# Substitutions in a minibinder against a nuclear transport factor 2 family protein

The starting design is a 93-residue minibinder that sits against a nuclear transport factor 2 family protein from Bacteroidota, mainly through its first two helices.

Starting design: MIDISDANRAKLIEKAEDLRSFLRSLDPDDMVADHPHFGFHAVAITSAPDRMGADADAYADLLEEDGSESPDDSGTAGQMLAAVERVLRRLKA

Target: MKPIIYSLFFALTLFVTAQNSSDKALIEETLNNYIDGFYKGDSLKLKAALKPRLYKFGYWKNKNTNAYEYSSQMTFDEAMAYANRVLKNNNQKGDEIIRKVEVLDSGNHIAAGKITAWWGIDFVLLSKEDGKWMIEQVIWEGPLEKSHVDK

Predicted starting complex, target first:
Amino acid sequence: MKPIIYSLFFALTLFVTAQNSSDKALIEETLNNYIDGFYKGDSLKLKAALKPRLYKFGYWKNKNTNAYEYSSQMTFDEAMAYANRVLKNNNQKGDEIIRKVEVLDSGNHIAAGKITAWWGIDFVLLSKEDGKWMIEQVIWEGPLEKSHVDK
Amino acid sequence: MIDISDANRAKLIEKAEDLRSFLRSLDPDDMVADHPHFGFHAVAITSAPDRMGADADAYADLLEEDGSESPDDSGTAGQMLAAVERVLRRLKA
């Protein structure tokens, strides 16, 4: 009786862990597709990562004042245009350039992620629809500084 | 003053002022390719004709005719600042 009960609890724990790892891996894939969209000019990966209703804005540090200044929204179409610009200008980033993705937390339908990239950091909100995780919102700050990478 | 809607003009001015502010924070001899945020600001200006409907031709002509070339990653911050200031003058004139 007792050994069977422990085996059932052990199996349930493994199943829950495997499902969480699957969602985590899918979210990480979306975050990496987002990076590849900008780093490589890969508009197909970027389109797979971004909702058309994307709401993305951020803050950059003015090096003369040392203050962060608001940068207005980048739309979905502007993100696609950026990827095309990377290809047009042959400006693809090499594999040595910093890339880090983190799943901060996830529920069943929504998640939060963090990207560390050559531009700085992004905090990202995602939703899951039809089994696919996609980015809804991004707030970013840049440039990338040691405090963003030294933890 | 170029013949575009008030809404499109206001949006373009906002984006061009954002880009101008960013470029003013740089050394004028910096290559814009070394600054990730240049491209993020610039695409709002250079890709705008695709989203302007009937106003697209007037704005595209402004980009070509006044030396307001689409910023590319081979230029300096000073060159791009001069380009965006020309765009702002045309939008506000």

Helix 1 lies against the target's Trp60 and hydrogen-bonds to its Glu69, Ser72 and Gln73. Helix 2 meets a largely aromatic target surface that includes Phe38, Tyr82, Trp118, Trp119 and Trp140. Helix 3 and the following loop reach target Arg85.

All structures and binding outcomes here come from computation, with no experimental measurement behind them. Each trial makes a substitution in the template, the best design so far, and is compared with it.

## Trial 1: Pro36 to Leu

Pro36, in binder helix 2, rests against target Trp118 and Trp119. Changing it to Leu is predicted to be very damaging. The variant has no reliable placement on the target, so its contacts are unknown. Proline's compact ring may suit the tryptophans, or its rigidity may shape the helix.

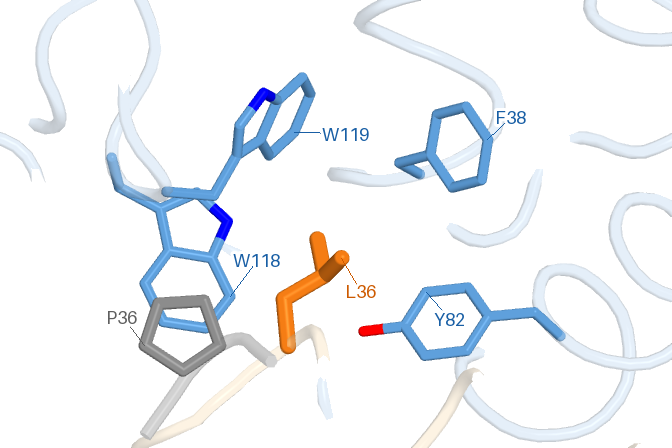
Pro36 to Leu, with the old side chain in gray, the new one in orange, and target Phe38, Tyr82, Trp118 and Trp119 in blue. In every panel, a dashed line is a polar contact in that particular model; the discussion ignores those that don't recur across predictions.

## Trial 2: Asp18 to Gln

Asp18, in helix 1, hydrogen-bonds to target Ser72. With Gln here, the design is expected to be a stronger binder and becomes the template. Gln18 keeps that bond, adds one to the Ser72 backbone and lies against target Ser71. The longer, neutral side chain probably reaches this target segment more easily.

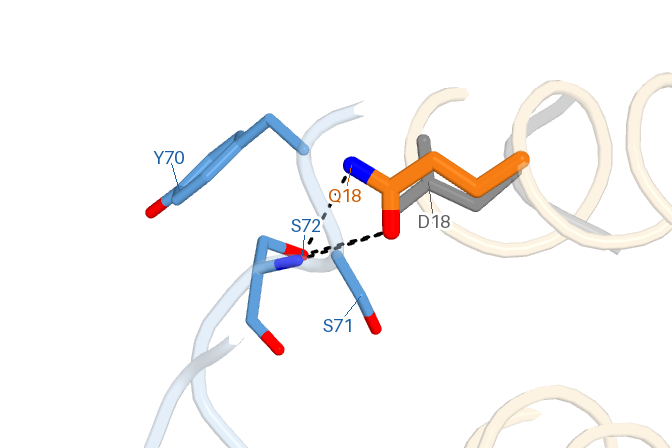
Asp18 to Gln, beside target Tyr70, Ser71 and Ser72.

## Trial 3: Asp34 to Pro

Asp34, in the loop before helix 2, only grazes target Trp118. The Pro variant scores far below the template, and its position on the target is uncertain. With so little direct contact to lose, the cause may be a change in loop shape.

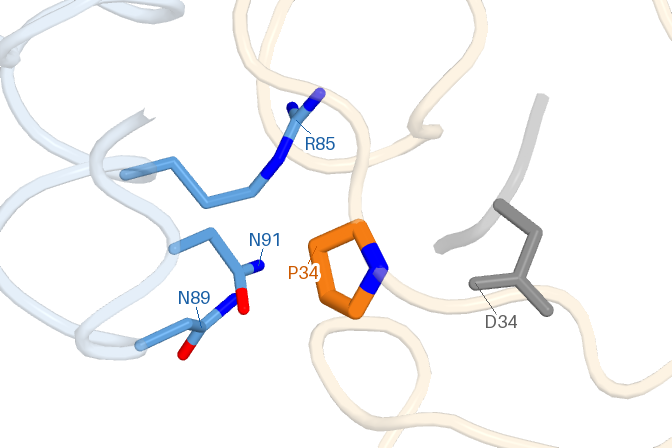
Asp34 to Pro, overlaid on the template's pose, with target Arg85, Asn89 and Asn91.

## Trial 4: Phe22 to Trp

Phe22, in helix 1, lies against target Trp60. Trp is predicted to be tolerated, without a clear gain, so Phe stays. The larger ring still meets Trp60, while helix 2 trades contacts: binder Phe40, for example, leaves target Phe38 and Tyr82 for Lys56 and Ser71. Gains and losses may cancel.

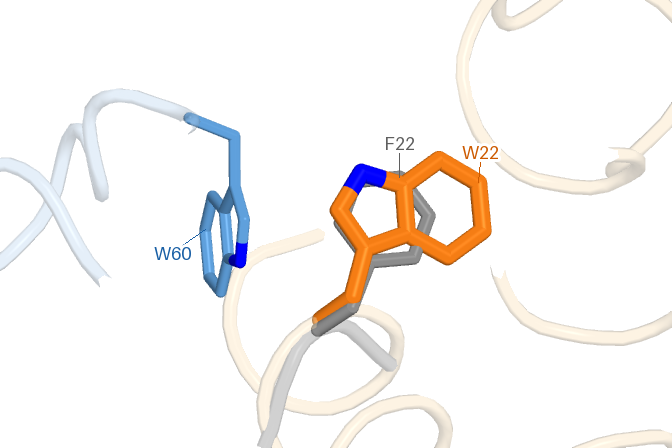
Phe22 to Trp, beside target Trp60.

## Trial 5: Asp73 to Pro

The binder's loop residue Asp73 forms a salt bridge with target Arg85 and a hydrogen bond with target Asn89. Pro leaves the modelled interaction about the same and is not kept. It only brushes those residues, suggesting that the polar contacts are dispensable or that a stiffer loop compensates.

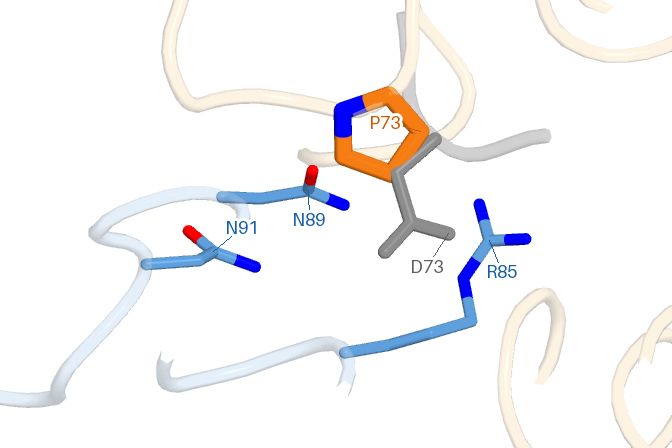
Asp73 to Pro, with target Arg85, Asn89 and Asn91.

## Trial 6: Phe40 to Ser

Phe40, in helix 2, nestles among target Phe38, Tyr82 and Trp119. The Ser variant scores about level with the template, which is retained. Ser40 makes only glancing contact with target Met74 and Tyr82, so the ring seems to contribute less than its packing suggests.

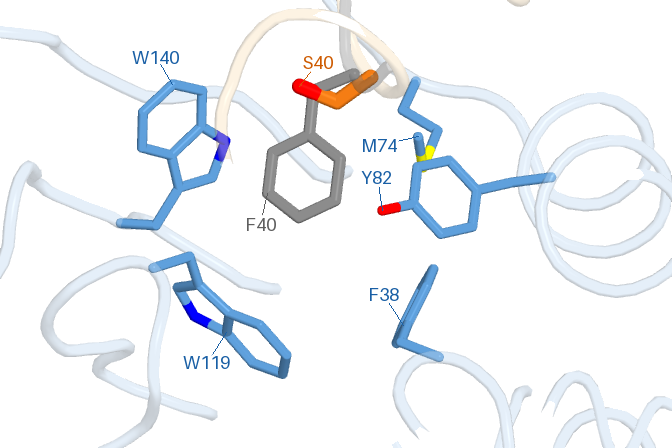
Phe40 to Ser, among target Phe38, Met74, Tyr82, Trp119 and Trp140.

## Trial 7: Asp34 to Val

Val replaces the binder's Asp34, the loop residue at the fringe of target Trp118. The design is expected to be a much weaker binder, and no dependable pose emerges. Since Pro fares similarly, Asp itself may support the loop, perhaps through polar contacts within the binder.

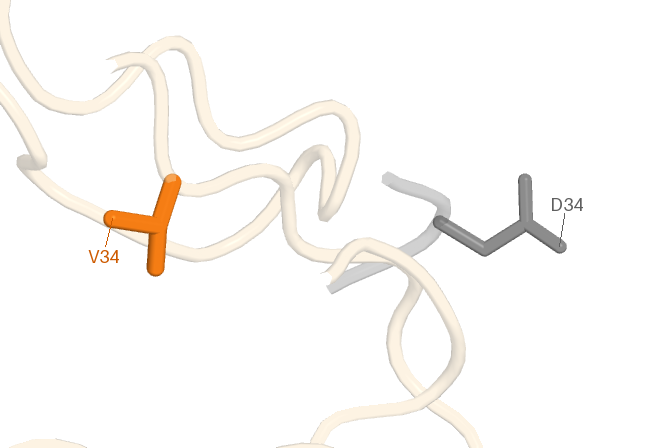
Asp34 to Val, overlaid on the template's pose, with no target residue near enough to draw.

## Trial 8: Ser21 to Glu

Ser21, in helix 1, hydrogen-bonds to target Glu69. With Glu in its place, the modelled interaction gets much weaker. Glu21 finds no lasting partner on the target. The substitution probably trades a hydrogen bond for repulsion between negative charges.

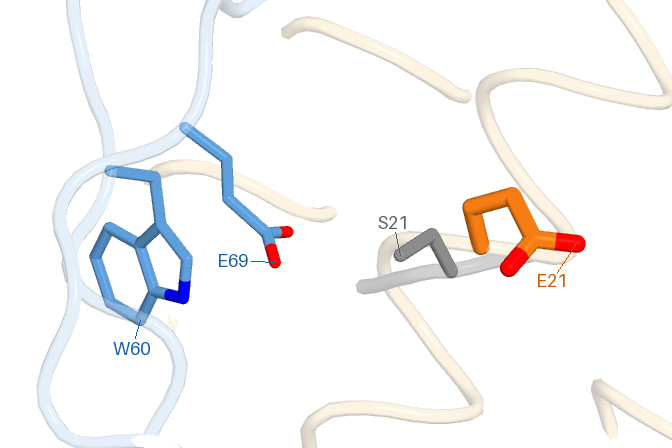
Ser21 to Glu, near target Trp60 and Glu69.

## Trial 9: Phe40 to Met

Met replaces the binder's Phe40, which contacts target Phe38, Tyr82 and Trp119. The substitution is predicted to be tolerated, and the template is unchanged. Met40 settles against target Met74 and Trp140 instead, plausibly exchanging one set of hydrophobic contacts for another.

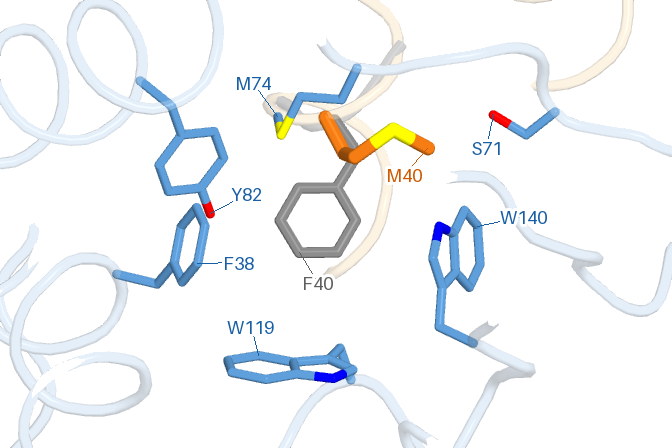
Phe40 to Met, among target Phe38, Met74, Tyr82, Trp119 and Trp140.

## Trial 10: His37 to Gln

His37, in helix 2, hydrogen-bonds to the backbone of target Trp119 and touches target Trp119, Trp140, Gly142 and Pro143. Gln scores on a par with His and is not adopted. It preserves the backbone bond and the Trp140 contact, which may be the ones that matter here.

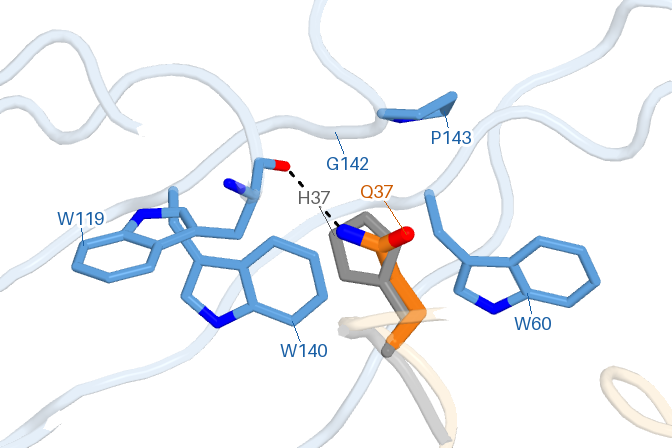
His37 to Gln, with target Trp119, Trp140, Gly142 and Pro143.

## Trial 11: Asp73 to Asn

Asn removes the charge of binder Asp73, which pairs with target Arg85 and hydrogen-bonds to target Asn89. This is predicted to be highly damaging. Asn73 keeps only a hydrogen bond to Arg85. Binder Lys15 also loses its bond to the target's Ser72 backbone, and binder His41 its packing against target Ser71. Lost charge alone cannot explain the result, since Pro is tolerated; loop shape may also matter.

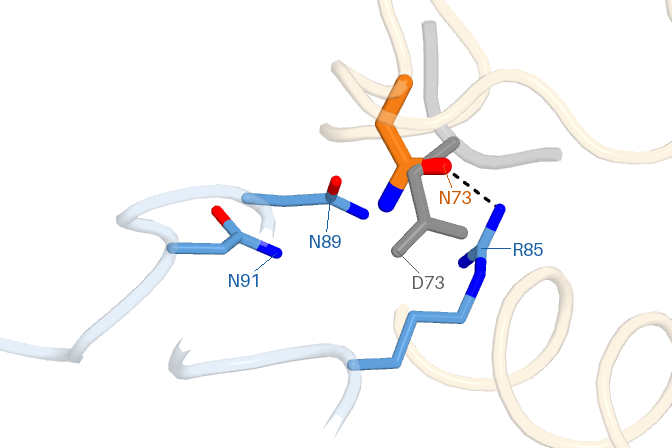
Asp73 to Asn, with target Arg85, Asn89 and Asn91.

## Trial 12: Val43 to Leu

Val43, in helix 2, fits against Glu78, Ala81 and Tyr82 on a target helix. The Leu variant scores far below the template. Leu43 touches target Tyr82 and Arg85, and the same Lys15 and His41 contacts vanish as in trial 11. The longer side chain probably fits poorly and nudges the binder out of position.

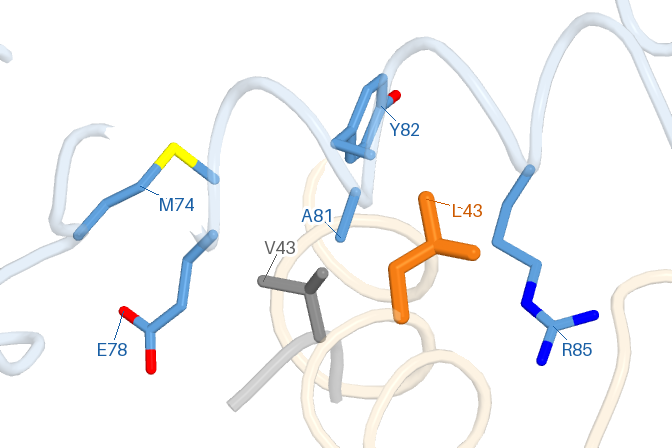
Val43 to Leu, facing target Glu78, Ala81, Tyr82 and Arg85.

## Trial 13: Phe40 to Asp

Asp puts a charge where binder Phe40 meets target Phe38, Tyr82 and Trp119. The modelled interaction gets far weaker. Asp40 packs only against target Met74. Binder Pro36 gains a backbone hydrogen bond to target Tyr82, but Lys15 and Gln18 lose their bonds to the target backbone. Because small, polar Ser is tolerated, burying a charge is the likely cost.

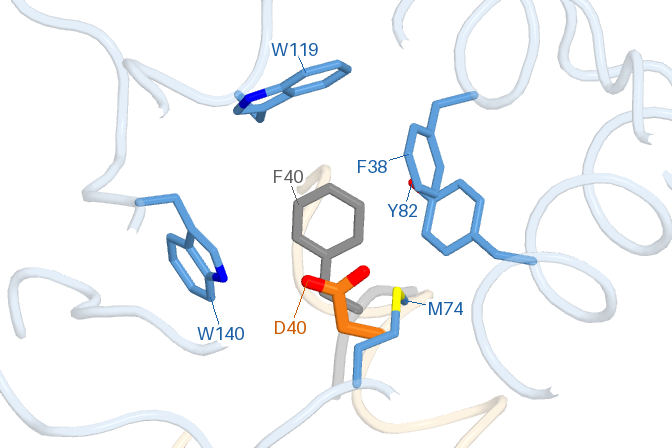
Phe40 to Asp, among target Phe38, Met74, Tyr82, Trp119 and Trp140.

## Trial 14: Pro71 to Tyr

Pro71, in binder helix 3, has no persistent target contact in the current template. Tyr is predicted to be advantageous and is carried forward. Its backbone hydrogen-bonds to target Arg85, as proline's does in the starting design, while binder His41 loses its packing against target Ser71. The benefit may come from backbone positioning more than from the aromatic ring.

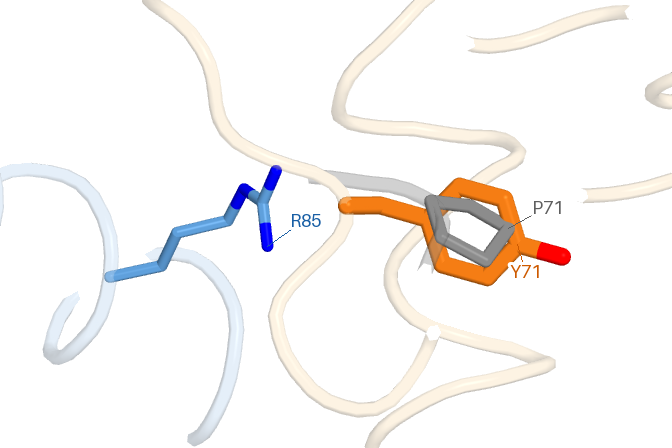
Pro71 to Tyr, near target Arg85.

## Trial 15: Ser70 to Leu

Ser70, also in binder helix 3, hydrogen-bonds to target Arg85 through its backbone. The Leu variant scores above the template and replaces it. That bond persists, binder Arg51 gains contact with target Asp77, and the binder's Asp73 backbone bonds to target Asn89. Binder His37 and His41 lose some packing. Leu favors helices and may steady this segment, though the contacts give no clear explanation.

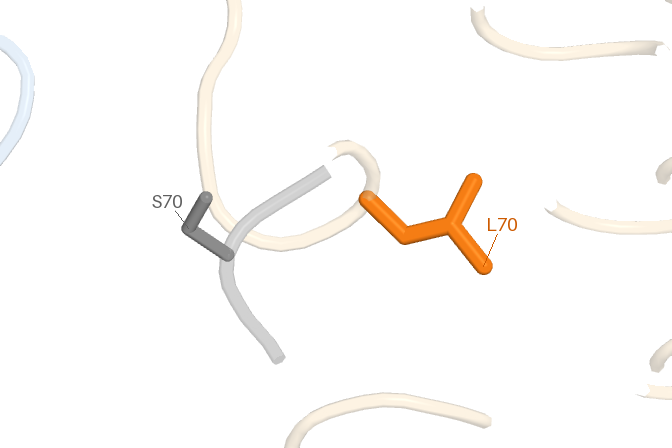
Ser70 to Leu, with the old binder overlaid on the new pose and no target residue near enough to draw.

## Trial 16: Ser25 to His

Ser25, in helix 1, touches target Trp60. The His variant is expected to be a weaker binder, so Ser stays. His25 instead packs against and hydrogen-bonds to target Asn62, while binder Lys15, Ser21 and Asp73 lose hydrogen bonds to the target. Making room for the ring may cost more than the new contact returns.

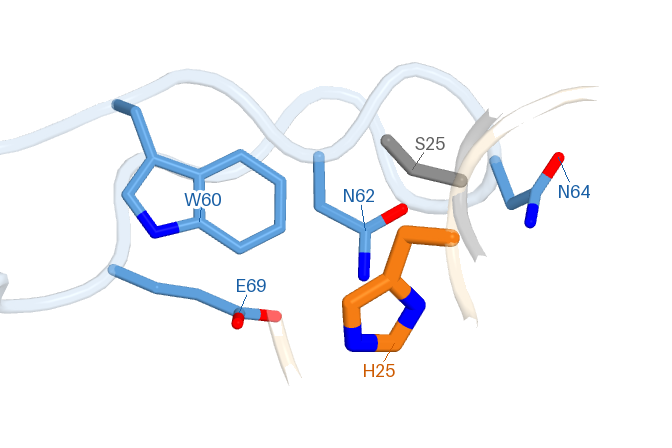
Ser25 to His, near target Trp60, Asn62, Asn64 and Glu69.

## Trial 17: Phe40 to Ser

Ser is tried again on the updated template, where binder Phe40 contacts target Phe38, Met74, Tyr82 and Trp119. The modelled interaction is essentially unchanged, and Phe stays. Ser40 touches only Tyr82, again suggesting that the ring is optional.

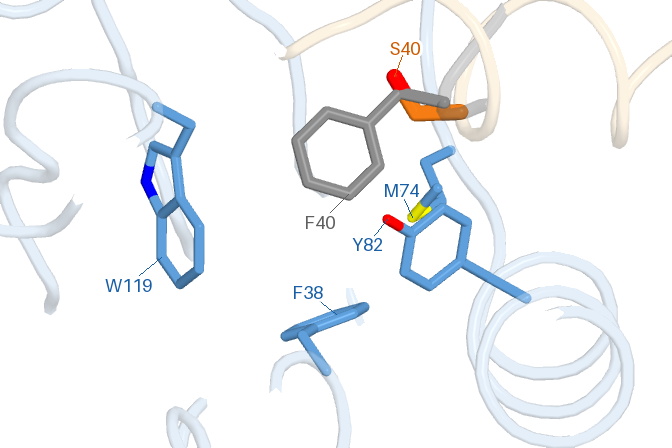
Phe40 to Ser, among target Phe38, Met74, Tyr82 and Trp119.

## The design with Asp18 to Gln, Ser70 to Leu and Pro71 to Tyr

The best design overall comes from trial 15. It scores far above the starting design, and its interface is predicted with confidence.

Final design: MIDISDANRAKLIEKAEQLRSFLRSLDPDDMVADHPHFGFHAVAITSAPDRMGADADAYADLLEEDGSELYDDSGTAGQMLAAVERVLRRLKA

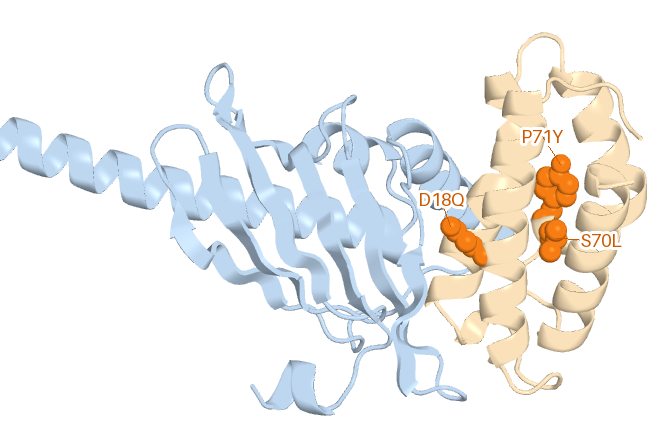
The final complex, with the target in pale blue, the binder in pale orange, and binder Gln18, Leu70 and Tyr71 as orange spheres.

## What this target wants from a binder

On helix 1, the predictions favor hydrogen-bonding side chains: Lys15 and Gln18 toward the target segment around Ser72, and Ser21 toward target Glu69. Target Trp60 accepts either Phe or Trp at binder position 22, with a small Ser preferred over His at 25.

On helix 2, they favor compact Pro36 against the target's tryptophans and Val43 against its helix. Position 37 can be His or Gln, both of which bond to the target's Trp119 backbone, and position 40 accepts uncharged Phe, Met or Ser. Binder His41 and Arg51 make polar contacts with target Ser71 and Glu78 respectively but, like Lys15, are untested.

Near target Arg85, the predictions favor binder Leu70 and Tyr71, with Asp or Pro at 73. They strongly disfavor Asn at 73, acidic side chains at 21 and 40, Leu at 36 or 43, and Pro or Val in place of Asp34, even though that residue scarcely meets the target.